# Fitting a minibinder to the loops of ribonucleotide reductase stimulatory protein

A tyrosine sits in a glycine-rich loop of ribonucleotide reductase stimulatory protein, offering a binder both an aromatic face and a hydroxyl group. This protein is our target, and its partner is a 90-residue helical minibinder. All structures and outcomes here come from computational prediction, with nothing measured in an assay.

Target sequence: MQLVYFSGTGVTKRIAWRFDGRSLKEYDGGEYVLLFPSYGAPGQGLIPQPVQRFLEKHSGNLRAVAGVGNVTFGPDFCRGAEQVARHYNVPLLAAIDVHAQRHELDKIKRFLEGEKVESILPGA

Starting binder: SEEELFKKELKELIDFIEFSIKFAEKKKNKENKKFYKKFLKKMKKYFKKAKKVLKKGKNLEENVIYLHKKVQQVIYNYGLFEELFKLHPF

Here is the predicted structure of the unmutated complex.
């Protein structure tokens, strides 16, 4: 299974590189995990517009989400990724604070290899 | 190499900060002058810091992570992520 990403300033791209990730533009079909910057807040665009447009066209093959955010946002940390996971009923694999930790990378890798990985969302 | 990835990421961050400054300079002249003047002061600070890190090339990983966190915090505090992501050429 492949990783598909959107990246604003390169943080998400750096993480995606570890998995030979494809950008939104490079996606050519098939099942995927979506990795994107989740810096928005309620009422301020939780999900980047390119990601929204991509999901409108390609949600059928979405299998999981991971978010890249900033913990200093408090309750808004990775809320966009949480919203996507809940809306499309897929697991949220990780909420990454700028730089991915090994355990977060391992969860993404395990899911891409076909293992079941528990969502970090409450009540999942 | 991972060092080259962080250097490229820093260059992309610098470009995004510069774009954000240009955006805010235009907005300052049209509306909400005090708001954008404060935003500009903070962003110009990190613009200078980021360019210095790029020139010196020391501790790239730690500095790039730190600068991203600080710049993101400024943009979040001013509520400008949606506008900047909408307008920035990616």

That tyrosine is the target's Tyr39, and the binder's third and fourth helices meet around it. The binder's first helix runs past the target's Gly8–Thr9–Gly10 loop and along a helix bearing Lys13, Arg14, Trp17 and Arg18. Every swap is made in the binder, and each mutant is built from, and compared with, the best design so far.

## Around the target's Tyr39 and across the binder's helices

Gln72Trp ranks about level with the starting design. The glutamine, on helix 3, lies against the target's Tyr39 and hydrogen-bonds to it and to Asn70. Tryptophan only grazes the target's Asn70 and Phe73, and the binder shifts. New contacts elsewhere, including one between binder Gln73 and target Thr72, may offset the losses. The swap is not kept.

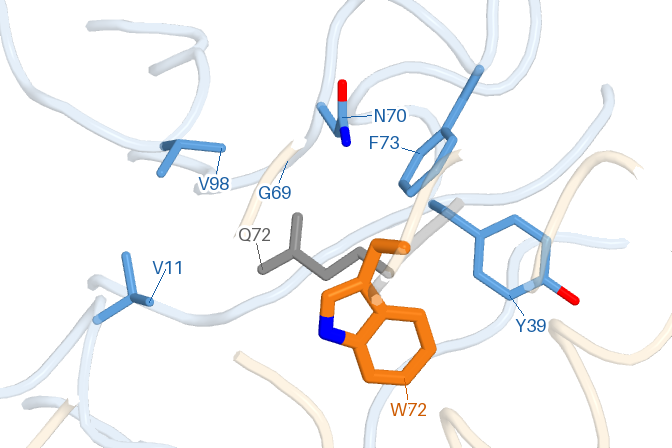
Gln72Trp near the target's Tyr39, Asn70 and Phe73, with the old side chain in gray, the new one in orange and target residues in blue. Throughout, dashed lines are the polar contacts of just the one model drawn; the text follows the consensus of the predictions, so the two can differ.

With Lys69Arg/Tyr76Val/Phe85Tyr, predicted affinity falls. Originally, Lys69 forms a salt bridge with the target's Asp97, Tyr76 meets its Phe73 and Asp76, and Phe85 nestles among its Gly8, Pro37, Tyr39 and Pro48. The mutant cannot be placed reliably, so its contacts are unknown and no single swap can be blamed.

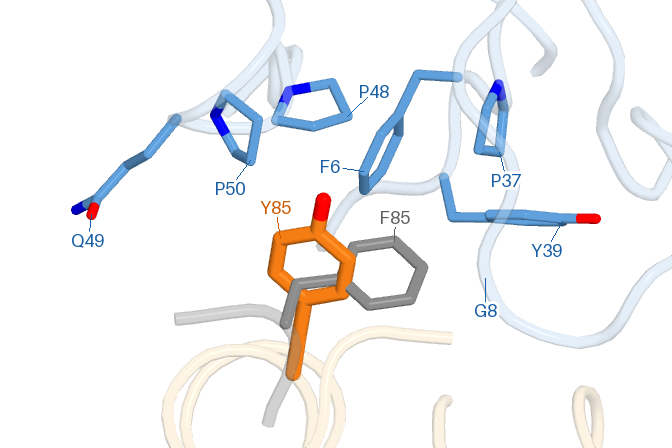
Phe85Tyr among the target's Gly8, Pro37, Tyr39 and Pro48.

Val53Ile leaves the ranking essentially unchanged. This position is on helix 2, where neither side chain keeps contact with the target. Hydrogen bonds appear elsewhere, to the target's Thr72 and Phe73 backbone, without a detectable benefit.

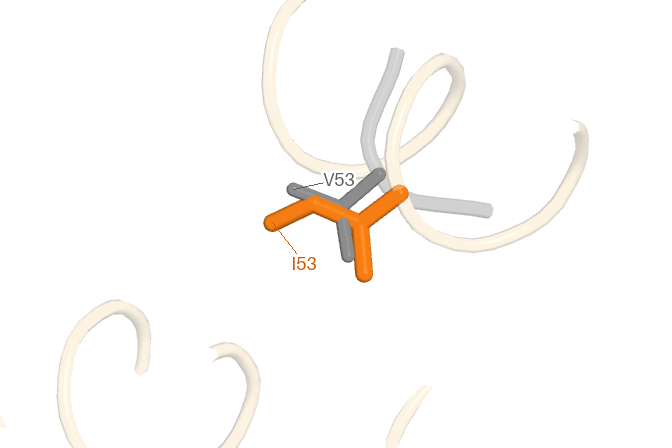
Val53Ile, with no target residue near enough to draw.

Ile65Thr is expected to bind about as well as the starting design. Isoleucine, on helix 3, rests against the target's His99, while the smaller, polar threonine just brushes Val98 and His99. A snug hydrophobic contact seems dispensable here. The starting design remains the best so far.

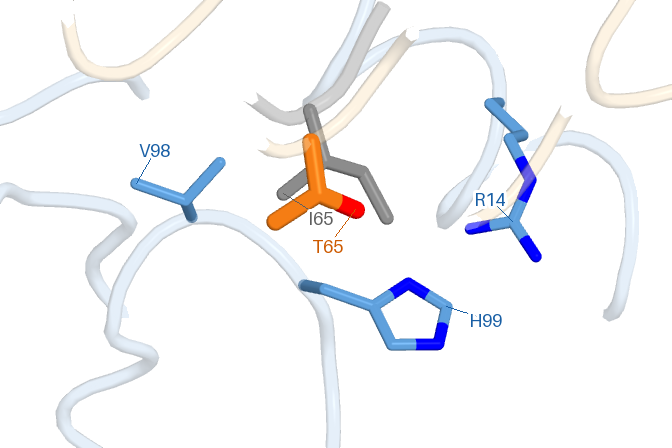
Ile65Thr beside the target's Val98 and His99.

## Helix 1 and the target's Gly10, Arg14 and Arg18

Glu9Ser ranks higher and becomes the best design so far. Glutamate lies across the target's Gly10, Val11 and Arg14, forming a salt bridge with the arginine. Serine keeps touching Arg14, hydrogen-bonds to it, and also bonds to the Gly10 backbone.

The short side chain may let helix 1 settle closer: binder Leu13 gains a backbone hydrogen bond with target Thr9, and binder Leu5 and Phe16 reach target Arg18 and Gly8. That fit apparently outweighs losing salt bridges both here and between binder Lys69 and target Asp97.

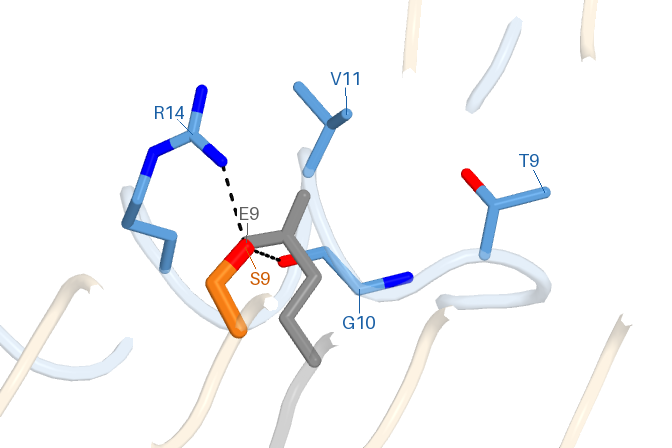
Glu9Ser beside the target's Gly10, Val11 and Arg14.

Predicted affinity drops sharply with Phe6Trp. The binder's phenylalanine touches the target's Arg14 and His99, whereas tryptophan retains only Arg14. Binder Ser9 also loses its hydrogen bond to that arginine, and Leu5 leaves the target's Arg18. The larger ring probably disturbs the seating of helix 1, even though binder Lys69 recovers its salt bridge.

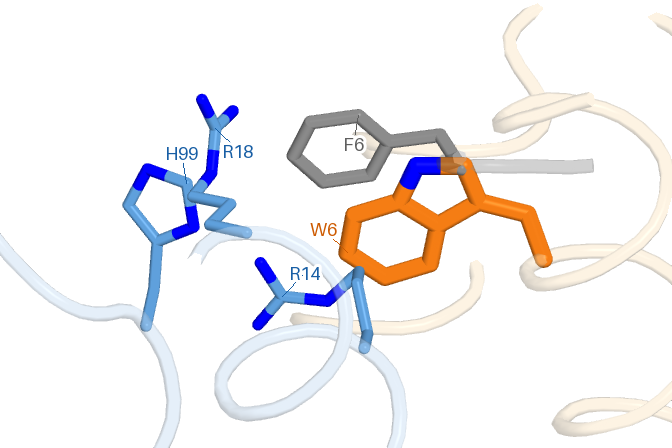
Phe6Trp near the target's Arg14, Arg18 and His99.

Ser9Gln is expected to be a much weaker binder. No dependable binding arrangement emerges to replace the one in which serine bonds to the target's Gly10 and Arg14. Length alone is an incomplete explanation, since the similarly sized glutamate is tolerated. Glutamine may bring the same bulk without a charge attraction to pay for it.

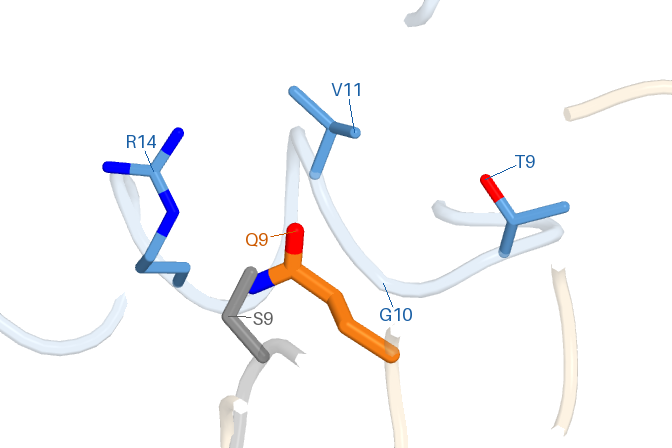
Ser9Gln next to the target's Thr9, Gly10 and Arg14.

Leu5Trp/Phe16Asn/Tyr76Leu ranks far lower. It replaces the leucine lying against the target's Trp17 and Arg18, the ring covering its Gly8 and Thr9, and the tyrosine meeting its Phe73 and Asp76. The mutant's position is too uncertain to show which change matters.

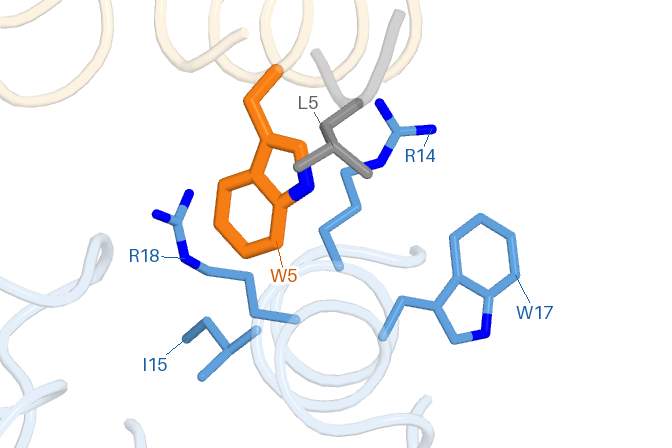
Leu5Trp beside the target's Arg14, Trp17 and Arg18.

Glu12Met sends predicted affinity steeply down. Glutamate sits against the target's Gly10 and Lys13 and forms a salt bridge with the lysine. Methionine offers reach but no charge. Losing that pairing is a plausible cause, although the mutant yields no trustworthy complex to inspect.

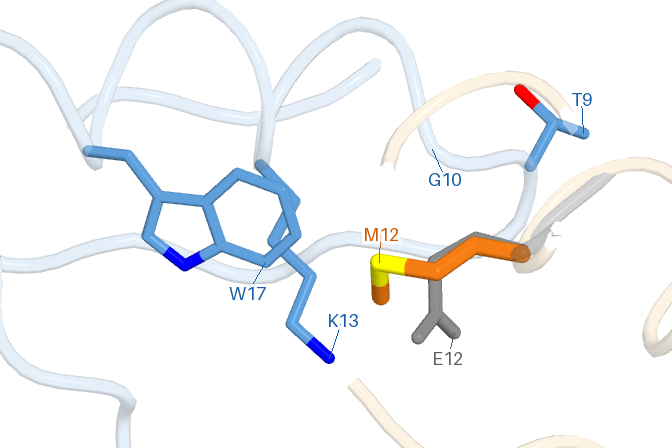
Glu12Met, laid onto the earlier design's pose, near the target's Gly10 and Lys13.

Glu2Lys, too, ranks far below the best design so far. A salt bridge between this glutamate and the target's Arg18 secures the start of helix 1. Lysine would put a positive charge beside the arginine, and repulsion may explain why the binder finds no well-defined position. The design carrying only Glu9Ser stays in place.

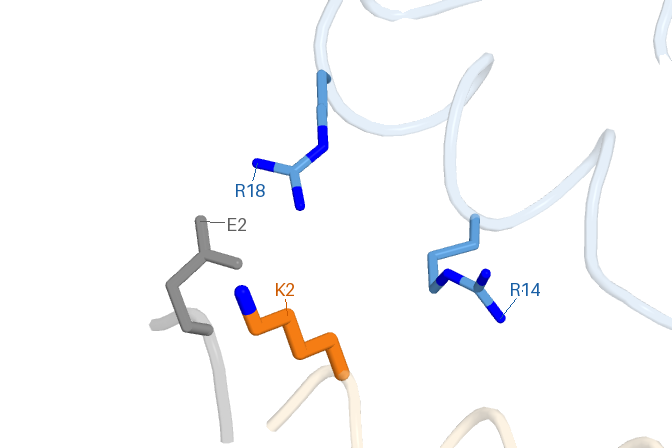
Glu2Lys, laid onto the earlier design's pose, near the target's Arg14 and Arg18.

## Helix 3 and the target's Asp97–His99 stretch

His68Asn is expected to bind much more weakly. Histidine lies against the target's Thr9 and Val11 and hydrogen-bonds to the Thr9 backbone. Asparagine can also form hydrogen bonds, but its geometry may suit this spot poorly. With the mutant's placement unresolved, the cause stays open.

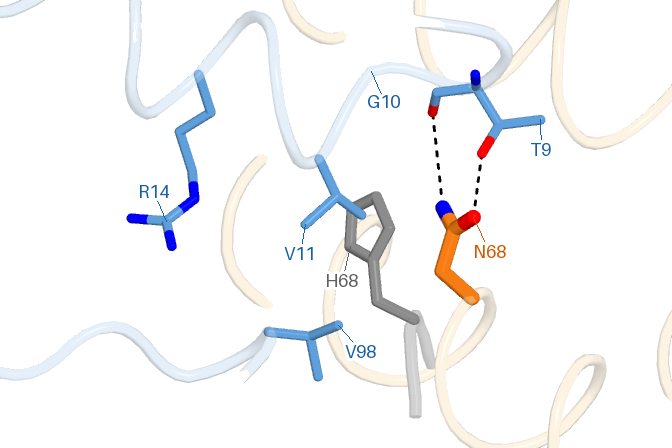
His68Asn beside the target's Thr9, Val11 and Val98.

For Ile65His, the fall in predicted affinity is large. Isoleucine's contact with the target's His99 gives way to a complex that cannot be modelled with confidence. Since threonine is tolerated in the starting design, polarity alone is unlikely to be the problem. A rigid ring may simply fit badly here.

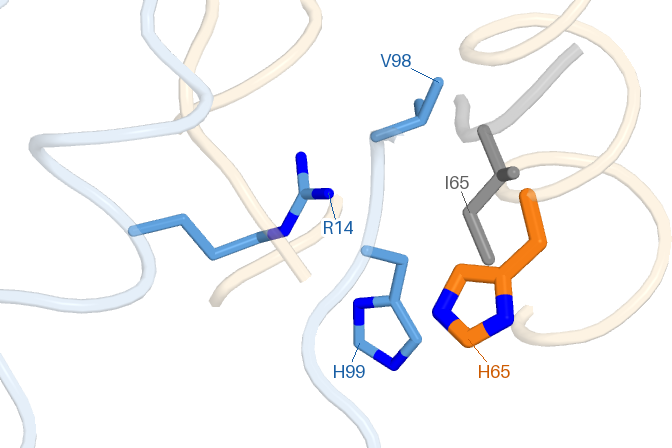
Ile65His, laid onto the earlier design's pose, by the target's Val98 and His99.

Lys69Tyr ranks far higher and joins Glu9Ser in the best design so far. By this stage, lysine touches the target's Val98 and makes a backbone hydrogen bond with Asn70, but has no salt bridge to Asp97. Tyrosine spreads across the target's Asn70, Thr72, Asp97 and Val98 and hydrogen-bonds to Asp97.

A broad ring with a polar tip seems well matched to this partly greasy, partly polar patch. Elsewhere, binder Glu12 gains contacts with the target's Gly8 and Gly10 backbone, and binder Gln72 bonds to target Thr9.

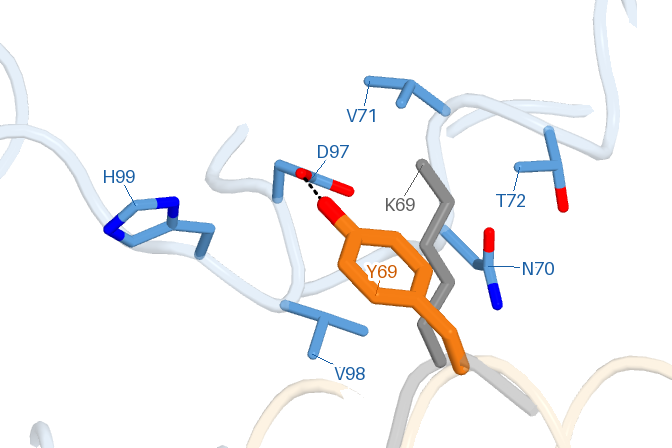
Lys69Tyr among the target's Asn70, Thr72, Asp97 and Val98.

## The target's Ser7–Gly10 loop and Thr72

Phe6Met/Leu13Glu/Phe16Tyr is predicted to be a far weaker binder. Methionine still meets the target's Arg14, and tyrosine still covers its Gly8 and Thr9. Glutamate, however, hardly reaches target Thr9, where leucine had both a close contact and a backbone hydrogen bond. Binder Glu12 also loses its hold on the target's Ser7, Gly8 and Thr9. A looser grip on this loop could explain the result, though the swaps cannot be separated.

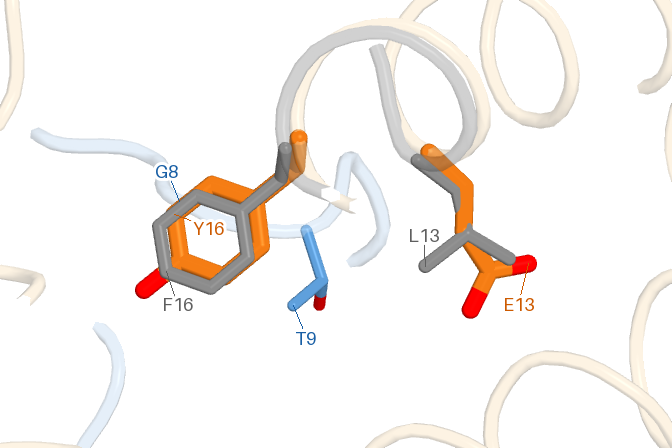
Leu13Glu and Phe16Tyr beside the target's Gly8 and Thr9.

Gln73His/Phe85Pro/Phe90Ile lands far lower in the ranking. Gln73 had hydrogen-bonded to the target's Thr72, while both phenylalanines lay against its Phe6 and Gly8, with Phe85 also reaching Pro37, Tyr39 and Pro48. Removing these rings could be costly, and proline tends to disrupt helices, but the mutant's placement is too doubtful to confirm either idea.

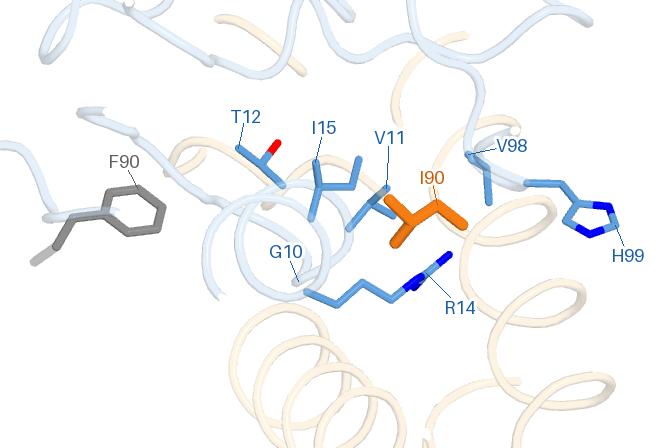
Phe90Ile, laid onto the earlier design's pose, with the target's Val11, Arg14, Val98 and His99.

Gln73Glu barely moves predicted affinity. The hydrogen bond to the target's Thr72 disappears, and glutamate makes only glancing contact with its Asn70 and Phe73. That bond appears to contribute little, and the glutamine stays.

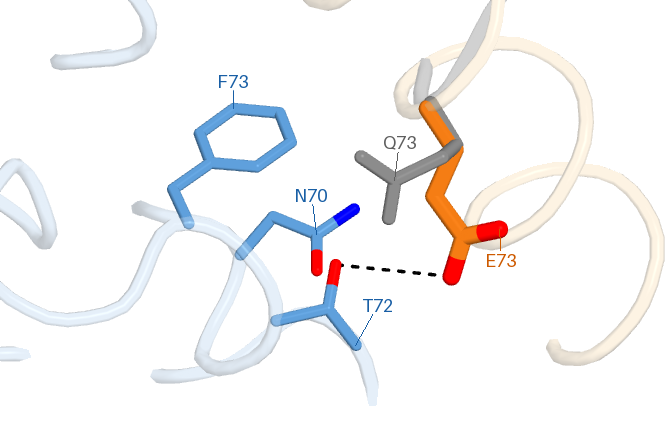
Gln73Glu near the target's Asn70, Thr72 and Phe73.

Glu2Asp/Glu12Trp/Phe85Tyr ranks much lower. Aspartate shortens the side chain that pairs with the target's Arg18, and tyrosine adds a hydroxyl to the ring beside its prolines. Tryptophan replaces a glutamate that now hydrogen-bonds to the target's Ser7, Gly8 and Gly10 and pairs with Lys13. Losing that network would fit the Glu12Met result, but this remains an inference from combined swaps with no reliable structure.

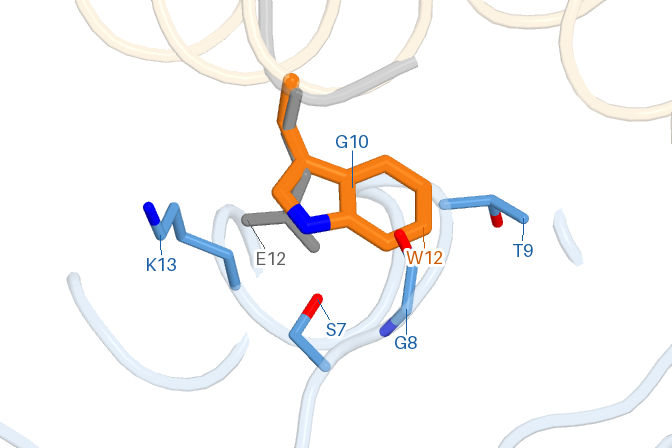
Glu12Trp, laid onto the earlier design's pose, against the target's Ser7–Gly10 loop and Lys13.

## Helix 4 and the target's Gln44–Gln49 stretch

Predicted affinity rises with Lys8Gln/His68Ser/Glu82Gln, and all three swaps enter the best design so far. Gln8 touches the target's Trp17, as lysine did. Ser68 gives up histidine's hydrogen bonds to the target's Thr9 and Arg14 and only skims the surface. Gln82 retains glutamate's contacts with the target's Gln44 and Gly45 and adds a hydrogen bond to the Ile47 backbone.

Unlike a carboxylate, glutamine's amide can donate as well as accept hydrogen bonds, which may suit this exposed backbone. Still, no swap earns the credit alone. Histidine at 68 is evidently replaceable in this setting, and the contacts do not explain why asparagine fares so differently in the earlier design.

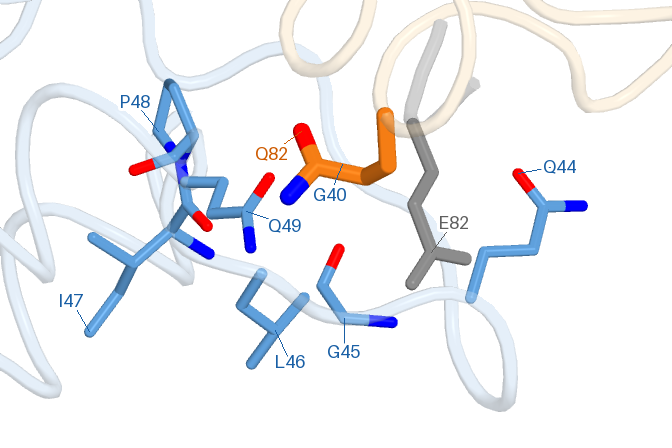
Glu82Gln alongside the target's Gln44, Gly45 and Ile47.

Phe85Tyr/Lys86Glu/Pro89Asp is expected to be a weaker binder. Tyrosine keeps phenylalanine's contacts with the target's Phe6 and Pro48 but loses Pro37 and Tyr39. Glu86 stays against the target's Gln49 and adds a hydrogen bond, while Asp89 brushes its Lys25, where proline made no lasting contact. Binder Phe81 also leaves target Phe73, and Gln82 loses its bond to target Ile47. Poorer packing around helix 4 may outweigh the new polar contacts. These swaps are dropped.

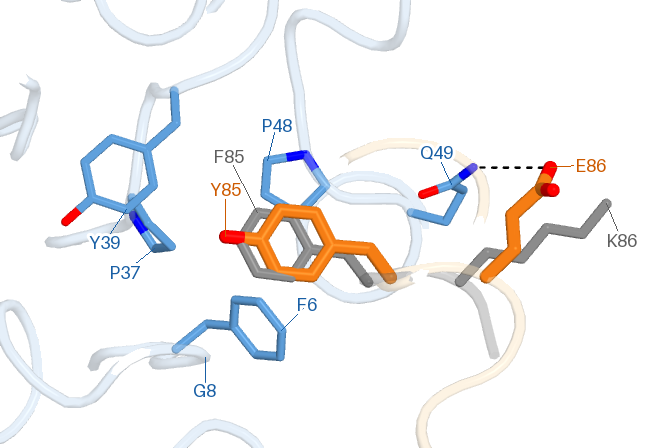
Phe85Tyr and Lys86Glu near the target's Pro37, Tyr39, Pro48 and Gln49.

## The whole interface

The overall best design carries Lys8Gln/Glu9Ser/His68Ser/Lys69Tyr/Glu82Gln. It ranks far above the starting binder, and its interface is predicted with confidence.

Final binder: SEEELFKQSLKELIDFIEFSIKFAEKKKNKENKKFYKKFLKKMKKYFKKAKKVLKKGKNLEENVIYLSYKVQQVIYNYGLFQELFKLHPF

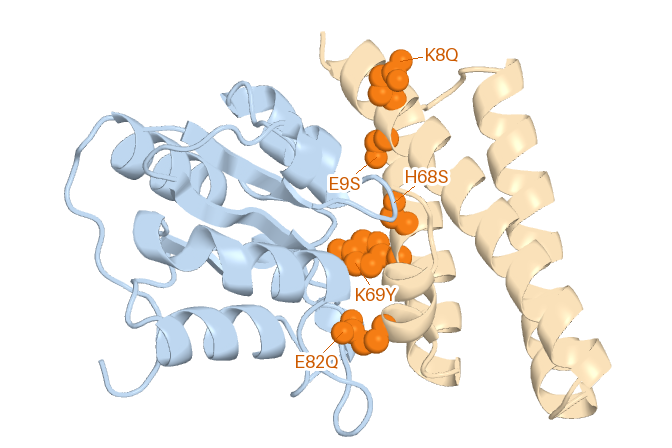
The final complex, with the target in pale blue, the binder in pale orange and side chains that differ from the start as orange spheres.

On helix 1, the predictions favor glutamates at binder positions 2 and 12, facing the target's Arg18 and Lys13, a small serine at 9 beside its Gly10 and Arg14, and phenylalanine at 6. They argue against lysine at 2, tryptophan at 6, glutamine at 9 and methionine at 12. Binder Leu13 and Phe16 cover the target's Thr9, though neither is tested alone.

On helix 3, the clearest preference is for tyrosine at 69, spanning the target's Asn70, Thr72, Asp97 and Val98. Positions 65, 72 and 73 each tolerate a swap, but histidine at 65 and asparagine at 68 are disfavored.

Around the target's Tyr39 and the nearby Phe6, Phe73 and prolines, the favored designs keep aromatic rings at binder positions 76, 81, 85 and 90, with glutamine at 82 bonding to loop backbone. Every mutant with tyrosine at 85 ranks lower, though always alongside other swaps. Overall, the predictions favor acidic partners for the target's basic helix, a close polar fit to its Ser7–Gly10 loop, and aromatic cover for the neighboring hydrophobic surfaces.